Researcher: The target is RaiA, the ribosome-associated translation inhibitor, from a candidate-phyla bacterium; the chain may be one domain of it. RaiA proteins bind ribosomes and damp translation. The binder is a nanobody. Both chains are numbered sequentially, not by an antibody scheme.
Target sequence: MTIDIQGLPTRSALRTRVAKQLTEALRPLGAKPVTAKATFFAERGPGIGVRCALTVRLPYRPSVRVEHVSDTPRSAFDGSFATLERQLAKYRERLSERRRRPKKYYVAKRLLTAGLAPGEER
Starting nanobody: QVQLQESGGGLVQAGGSLRLSCAASGRDVDDLAMGWYRQAPGKERELVATIVLESFTDYADSVRGRFTIARDNAKNTVYLQMNSLNPEDTAVYYCNARLSDYYLGKTYDYWGQGTQVTVSS

Modelled complex:
């Protein structure tokens, strides 16, 4: 597991929080090579807006990318992370559902997508 | 929850320099949007400078190139270096810290008491 954080001071409390929360969110996905990237970017205006973009690269699946803009770096991360957690929760549910599904349902789905005869999956 | 203490104001001649300090307590300044505002007599309070992240800054056009905002995370302090001062810079200067709470959907602004800067001709 690799976590890359860009746009924060090298030593900051927020950097530590980001690394900790991403590590904890990704741990249930197992020992697979998973990478996460957090990028902080400021936007101009009468005040400054902060964008936090989070990207999680999963093995053999499309990356999950979320972002949030807020007045502060902490809130920008918290908003982006809340969205990421919801998307990762859906991914974890699909993994658990596949392990618990009845055999007949799995076979039927494969027949619809692959054109296999009913007895081939046994 | 955030307390701000300003210092460094005073009387200075035109063309001179002054450095304002804003010491924060209660939260790390690197978690906040920090800024300086000023209010001259009979005028509305106006934004002077802001800083977020490590060194992303923005300035009012009237001070760009003359003023520099910076922070020292070890001292939990934000500075405003003011150079080439002119009488129009005379105002009470306020430090501001903005905290946005994502889960409550609220924004909090914390202000210092202000420090007077007077620029004589």
């Amino acid at each position: 597991m690799t976590i890359d954080i860009q746009g924060l001071p090298t030593r900051s409390a927020l950097r530590t929080r980001v690394a900790k929360q991403l590590t904890e969110a990704l741990r249930p996905l197992g020992a697979k090579p998973v990478t996460a990237k957090a990028t902080f970017f400021a936007e101009r205006g009468p005040g400054i807006g902060v964008r936090c973009a989070l990207t999680v690269r999963l093995p053999y699946r499309p990356s999950v990318r979320v972002e949030h803009v807020s007045d502060t770096p902490r809130s920008a991360f918290d908003g982006s992370f809340a969205t990421l957690e919801r998307q990762l929760a859906k991914y974890r549910e699909r993994l658990s559902e596949r392990r618990r599904r009845p055999k007949k349902y799995y076979v039927a789905k494969r027949l619809l997508t692959a054109g296999l005869a009913p007895g081939e999956e046994r | 929850q955030v307390q701000l203490q300003e210092s460094g104001g005073g009387l200075v001649q035109a063309g001179g320099s002054l450095r304002l300090s804003c010491a924060a307590s209660g939260r790390d300044v690197d978690d906040l949007a920090m800024g300086w505002y000023r209010q001259a007599p009979g005028k509305e309070r106006e934004l002077v400078a802001t800083i977020v992240l490590e060194s992303f800054t923005d300035y009012a056009d009237s001070v760009r190139g003359r003023f520099t905002i910076a922070r020292d995370n070890a001292k939990n302090t934000v500075y405003l270096q003011m150079n080439s001062l002119n009488p129009e810079d005379t105002a009470v200067y306020y430090c501001n810290a903005r905290l946005s709470d994502y889960y409550l959907g609220k924004t909090y602004d914390y202000w210092g008491q202000g420090t007077q800067v007077t620029v004589s001709s």
What does the site look like, and how solid is the evidence?

Modeller: The site joins two helix stretches, A13 to R17 and P73 to A82, to a strand surface including F40, F41, A42 and V50, with loops around them. It mixes greasy patches with charges: arginines R17, R44 and R74, and acids D71 and D78. The structures are models, and whether a change strengthens or weakens binding is likewise a computed prediction that no experiment has checked.

Researcher: Take R98H+Y102N in CDR3 first. In the template, R98 forms a salt bridge with target D71, and Y102 lies against target H68, D78, G79 and A82. What happens?

Modeller: The variant underperforms the starting template by a wide margin in silico, so the template stays. The complex can't be placed reliably, so there are no new contacts to read. Asparagine lacks tyrosine's aromatic ring, and histidine is less reliably charged than arginine; either loss could matter.

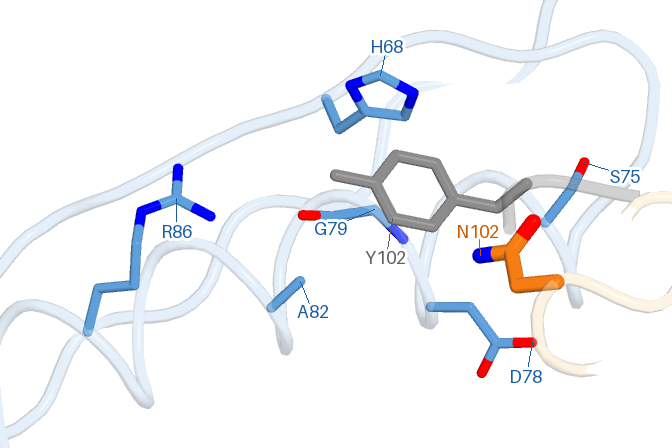
Close-up of Y102N with target residues H68, S75, D78, G79, A82 and R86 (old side chain gray, new one orange, target residues blue). These views use one predicted model apiece and draw its polar contacts as dashes; the description keeps to bonds found in a majority of the models.

Researcher: Next is CDR2, with E54D+F56N. E54 has only a glancing contact with target P9, while F56 rests on target A42 and I48.

Modeller: This one underperforms in silico, and the template is kept. The binder shifts: D54 grazes target R51 and E67, N56 holds nothing steadily, and V52 and D58 both lose target I48. Swapping a greasy ring for a small polar group probably weakens the hold on this patch, though the two mutations aren't separated.

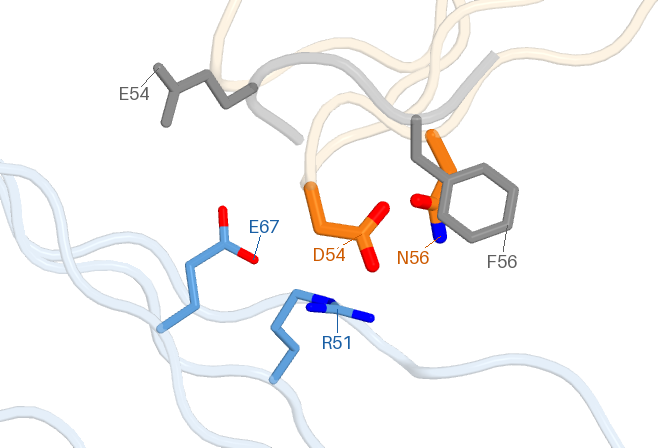
Close-up of F56N and E54D near target R51 and E67, with the old binder laid onto the new pose.

Researcher: Now a single mutation, S100T in CDR3. The serine makes only light contact with target S70, D71, T72 and S75.

Modeller: It outperforms the template in silico, so T100 is carried forward. T100 hydrogen-bonds to target D71 and sits against S75. Elsewhere, D31 gains a salt bridge with target R74, and F56 reaches R44. Threonine keeps the hydroxyl and adds a methyl group, which may explain the firmer contact.

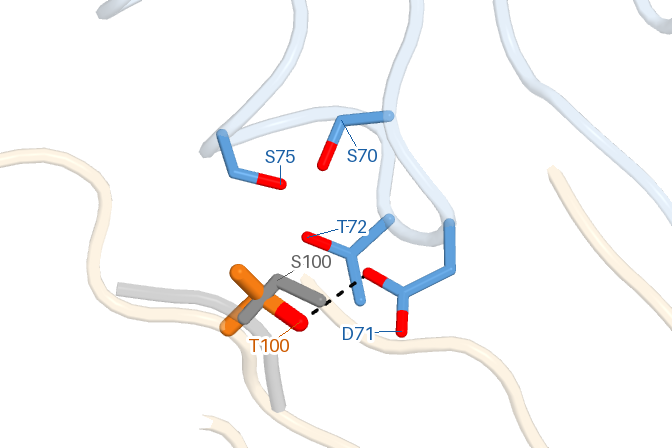
Close-up of S100T with target residues S70, D71, T72 and S75.

Researcher: With T100 in place, what about D31G+Y102F? D31 in CDR1 has that salt bridge with target R74, and Y102 covers target S75, D78, G79 and A82.

Modeller: The variant is level with the template in silico, so neither mutation is adopted. G31 loses the salt bridge but forms a backbone-to-backbone hydrogen bond with R74. F102 keeps tyrosine's contacts and adds H68. The ring may do most of the work at 102, though a cost and a gain could also be cancelling out.

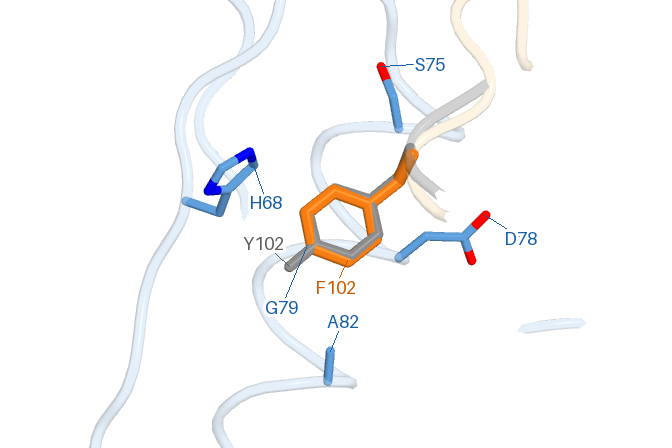
Close-up of Y102F with target residues H68, S75, D78, G79 and A82.

Researcher: Then D31E+L53I. D31 still pairs with target R74, and L53 in CDR2 lies on target F40, F41, A42, V50 and P73.

Modeller: The pair outperforms the template in silico, and both mutations are kept. E31 forms salt bridges with target R17 as well as R74, and also touches L14. I53 stays on F41, V50 and P73 but gives up F40 and A42. The longer acid's reach to a second arginine is a plausible reason, but the pair was not split.

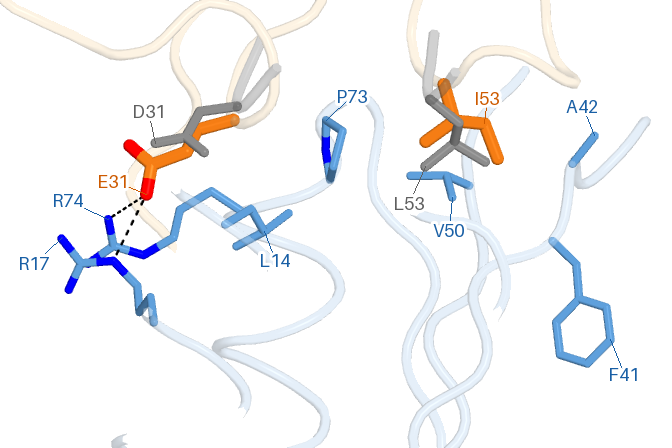
Close-up of L53I and D31E with target residues L14, R17, F41, A42, V50, P73 and R74.

Researcher: What of R27K+S55T+L99D? R27 in CDR1 places its positive charge near target R74, S55 has no steady contact, and L99 only grazes target T72.

Modeller: This variant outperforms the template in silico, and all three mutations go forward. The contacts don't explain it: K27 and T55 hold nothing steadily, and D99 still only grazes T72. No single mutation can be credited.

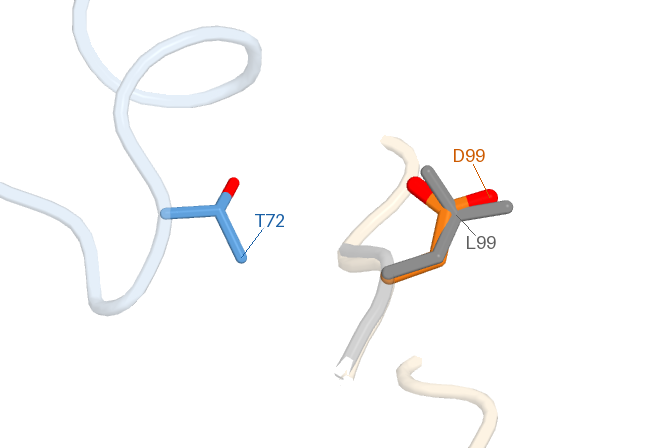
Close-up of L99D with target residue T72.

Researcher: Consider D30Y+V52G. D30 in CDR1 hydrogen-bonds to target S12 and to the backbone of A13 and L14; V52 in CDR2 sits against target V50 and P73.

Modeller: It falls far behind the template in silico, which therefore stands. No reliable placement emerges. The mutations remove an acid that makes hydrogen bonds and a greasy side chain, so either could be responsible.

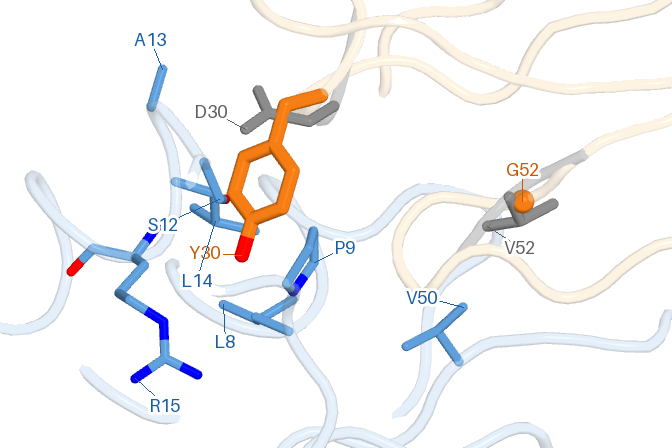
Close-up of D30Y and V52G near target L8, P9, S12, A13, L14, R15 and V50, with the variant laid onto the earlier design's pose.

Researcher: Three at once: E31L+F56H+Y102I. E31 pairs with target R17 and R74, F56 covers target A42, R44 and I48, and Y102 spans target H68, S75, D78, G79 and A82.

Modeller: In silico the trio underperforms, and the template is unchanged. L31 keeps its contacts with L14 and R74 but has no salt bridge. H56 hydrogen-bonds to the backbone of target G49. I102 retains only S75 and D78. Lost charge pairing and a lost ring are both likely costs; F56H can't be judged from this mix.

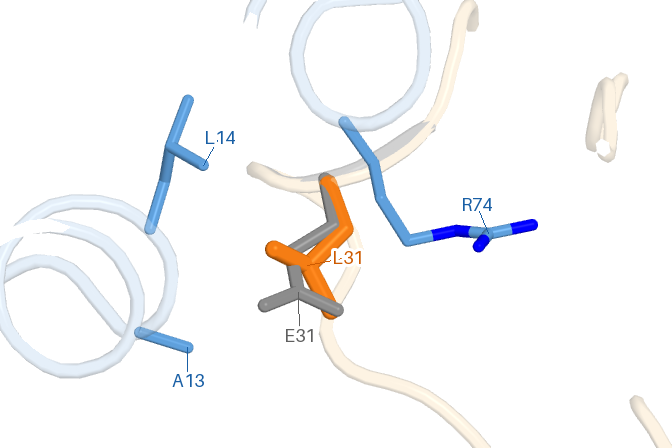
Close-up of E31L with target residues A13, L14 and R74, with the old binder laid onto the new pose.

Researcher: Now V52L alone. The valine sits against target V50 and P73.

Modeller: It underperforms heavily in silico, so V52 remains. The model finds no dependable pose. Leucine is just as greasy but larger, so size is the likelier problem.

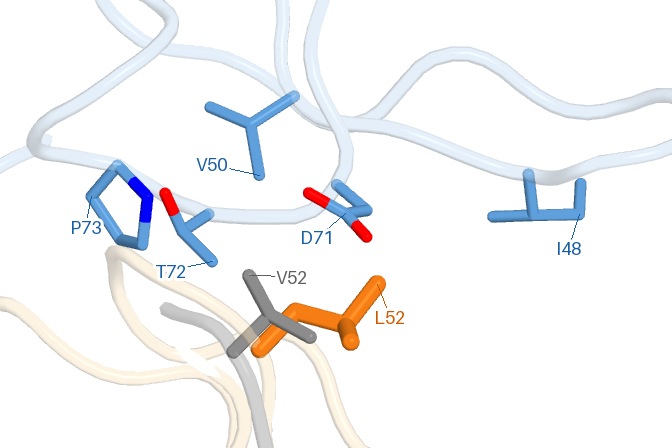
Close-up of V52L near target I48, V50, D71, T72 and P73, with the variant laid onto the earlier design's pose.

Researcher: And the smaller option, V52A, at the same contacts?

Modeller: That also underperforms by a large margin in silico, and valine stays. Again the complex can't be placed with confidence. Alanine probably fills too little of the space between V50 and P73.

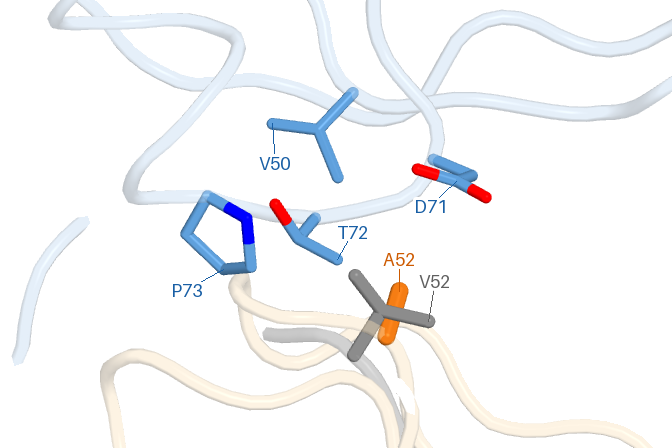
Close-up of V52A near target V50, D71, T72 and P73, with the variant laid onto the earlier design's pose.

Researcher: E54L+T100I+Y103R spans two loops. E54 rests on target P9, T100 hydrogen-bonds to target D71 and touches S75, and Y103 lies against target D78.

Modeller: It drops well below the template in silico, and nothing is adopted. L54 spreads over G7, L8 and P9, and I100 covers D71, T72 and S75, but R103 finds no steady partner. V52 also loses P73. Losing the aromatic contact at 103 is one candidate cause, not a proven one.

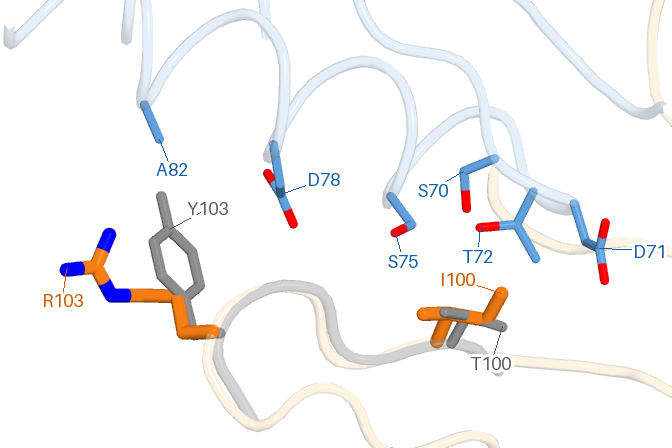
Close-up of T100I and Y103R with target residues S70, D71, T72, S75, D78 and A82.

Researcher: How about two arginines in CDR2, E54R+F56R? E54 touches target P9; F56 covers target A42, R44 and I48.

Modeller: The variant underperforms badly in silico, leaving the template in place. R54 moves to G7, R56 keeps only A42, and E31 loses its salt bridge with target R17. Extra positive charge near target R44 is probably unwelcome.

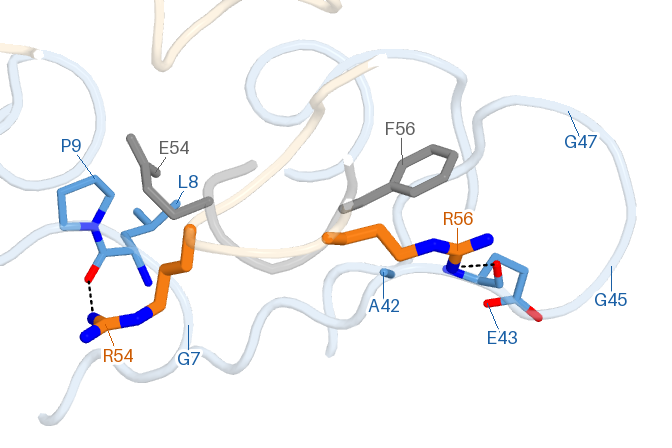
Close-up of F56R and E54R with target residues G7, L8, P9, A42, E43, G45 and G47.

Researcher: Y103F removes just a hydroxyl from the residue resting on target D78. Does that matter?

Modeller: Hardly: the variant matches the template in silico, and Y103 stays. F103 keeps the same contact with D78, which suggests the ring counts for more than the hydroxyl.

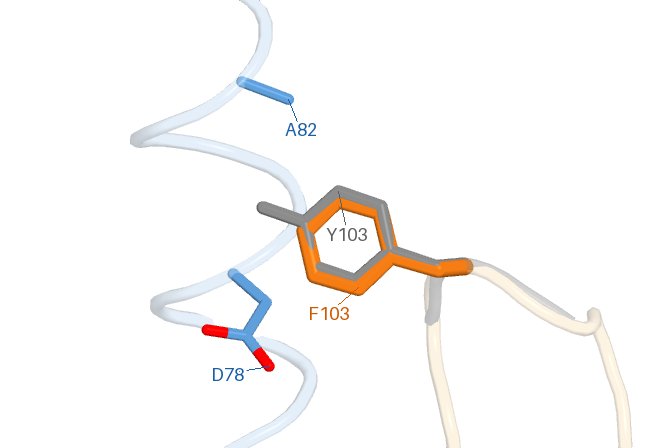
Close-up of Y103F with target residues D78 and A82.

Researcher: D28E+T100I brings isoleucine back to position 100. D28 in CDR1 touches target A13; T100 has its hydrogen bond to target D71 and its contact with S75.

Modeller: There is no real difference from the template in silico, so it isn't adopted. E28 still touches A13. I100 trades the hydrogen bond for broader contact with D71, T72 and S75, which may balance out.

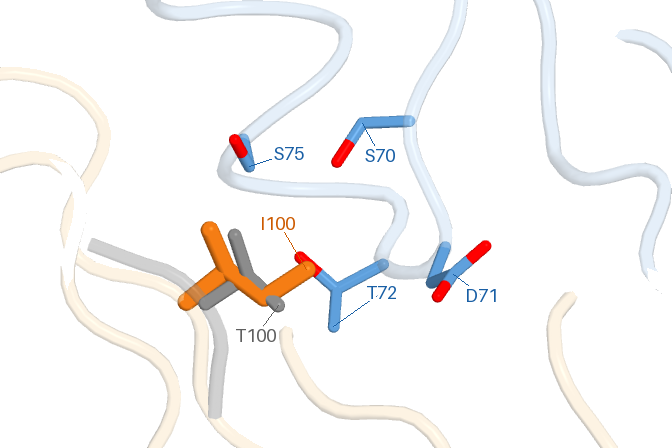
Close-up of T100I with target residues S70, D71, T72 and S75.

Researcher: F56H returns too, now as F56H+T57I. F56 covers target A42, R44 and I48, and T57 just grazes R44.

Modeller: This pair outperforms the template in silico, and both mutations are carried forward. H56 keeps A42 and I48, adds G49 and hydrogen-bonds to that residue's backbone. I57 has no steady contact, while I53 regains F40. The new hydrogen bond is a reasonable explanation, but T57I's share is unknown.

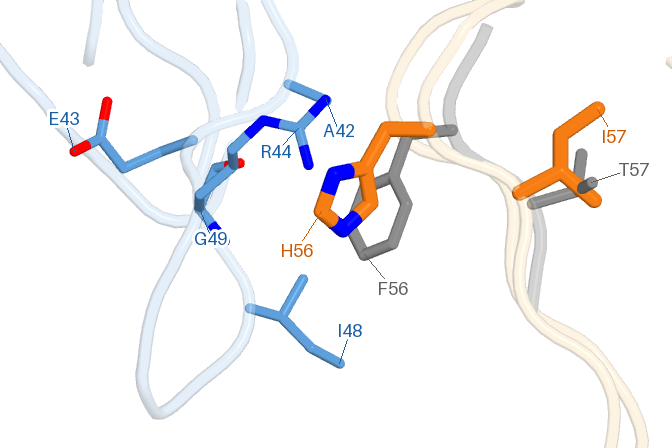
Close-up of F56H and T57I with target residues A42, E43, R44, I48 and G49.

Researcher: On that template, try R98Y+Y102K. R98 holds target D71 by a salt bridge; Y102 spans target H68, S75, D78, G79 and A82.

Modeller: It underperforms by a wide margin in silico, so both residues stay. The pose is unreliable. The variant gives up the charge facing D71 and the ring at 102, and either loss could be to blame.

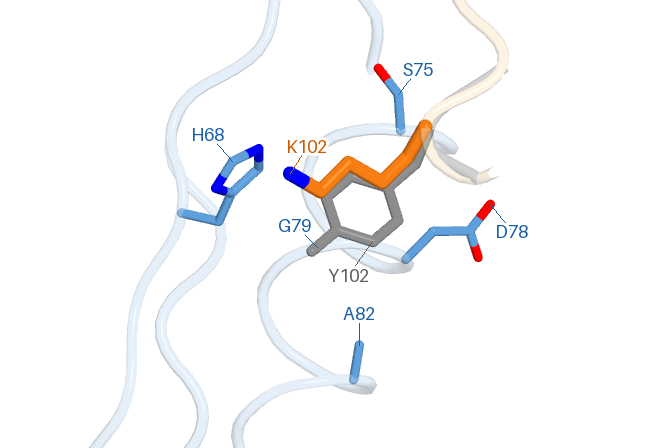
Close-up of Y102K with target residues H68, S75, D78, G79 and A82.

Researcher: Finally, E31S+T100S+Y102R. E31 pairs with target R17 and R74, T100 bonds to D71 and touches S75, and Y102 makes the contacts just described.

Modeller: The trio falls far short of the template in silico and is not adopted. S31 touches only R74, S100 keeps the D71 hydrogen bond but loses S75, and R102 reaches only D78. Lost charge pairing and a lost ring probably both contribute.

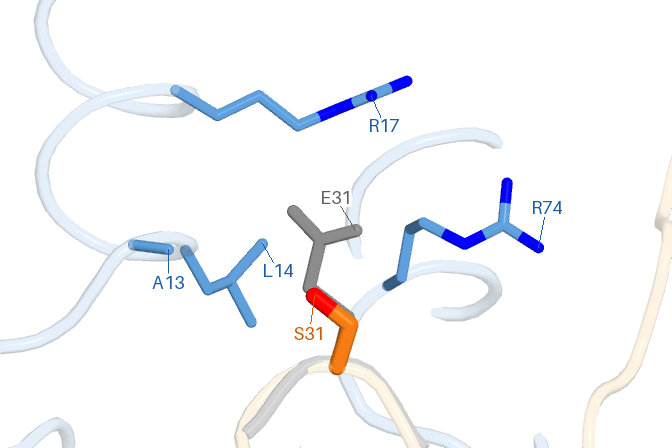
Close-up of E31S with target residues A13, L14, R17 and R74.

Researcher: Which design ends up best?

Modeller: The template that gained H56 and I57. Against the start it carries R27K, D31E, L53I, S55T, F56H, T57I, L99D and S100T, and it outperforms that start by a wide margin in silico.
Final nanobody: QVQLQESGGGLVQAGGSLRLSCAASGKDVDELAMGWYRQAPGKERELVATIVIETHIDYADSVRGRFTIARDNAKNTVYLQMNSLNPEDTAVYYCNARDTDYYLGKTYDYWGQGTQVTVSS

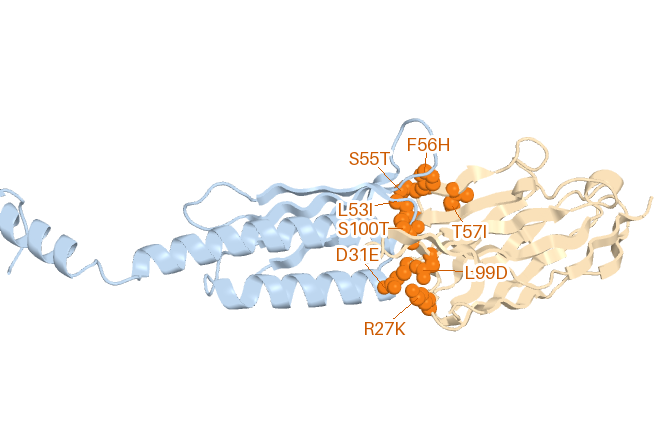
The whole final complex, target pale blue and binder pale orange, with side chains that differ from the start as orange spheres.

Researcher: So what does this target want from a binder?

Modeller: The predictions favor valine at 52, the clearest lesson: larger and smaller replacements both fail on their own. Beside it, a greasy residue at 53 suits F41, V50 and P73. At 100, threonine beats serine directly, while isoleucine looks tolerable.

Aromatic rings are favored at 102 and 103. Phenylalanine holds level at both, though at 102 it was tested with D31G. Asparagine, isoleucine, lysine and arginine at 102 appear only in losing combinations, as does arginine at 103.

An acid at 31 can pair with R17 and R74, but glycine's level result leaves its importance open. Keeping D30 for S12 and the nearby backbone, and R98 for D71, looks prudent, although neither was tested alone. Histidine at 56 looks promising beside G49, with its own share unproven. What to avoid is resizing V52, replacing the ring at 102, and adding arginines at 54 and 56 near R44.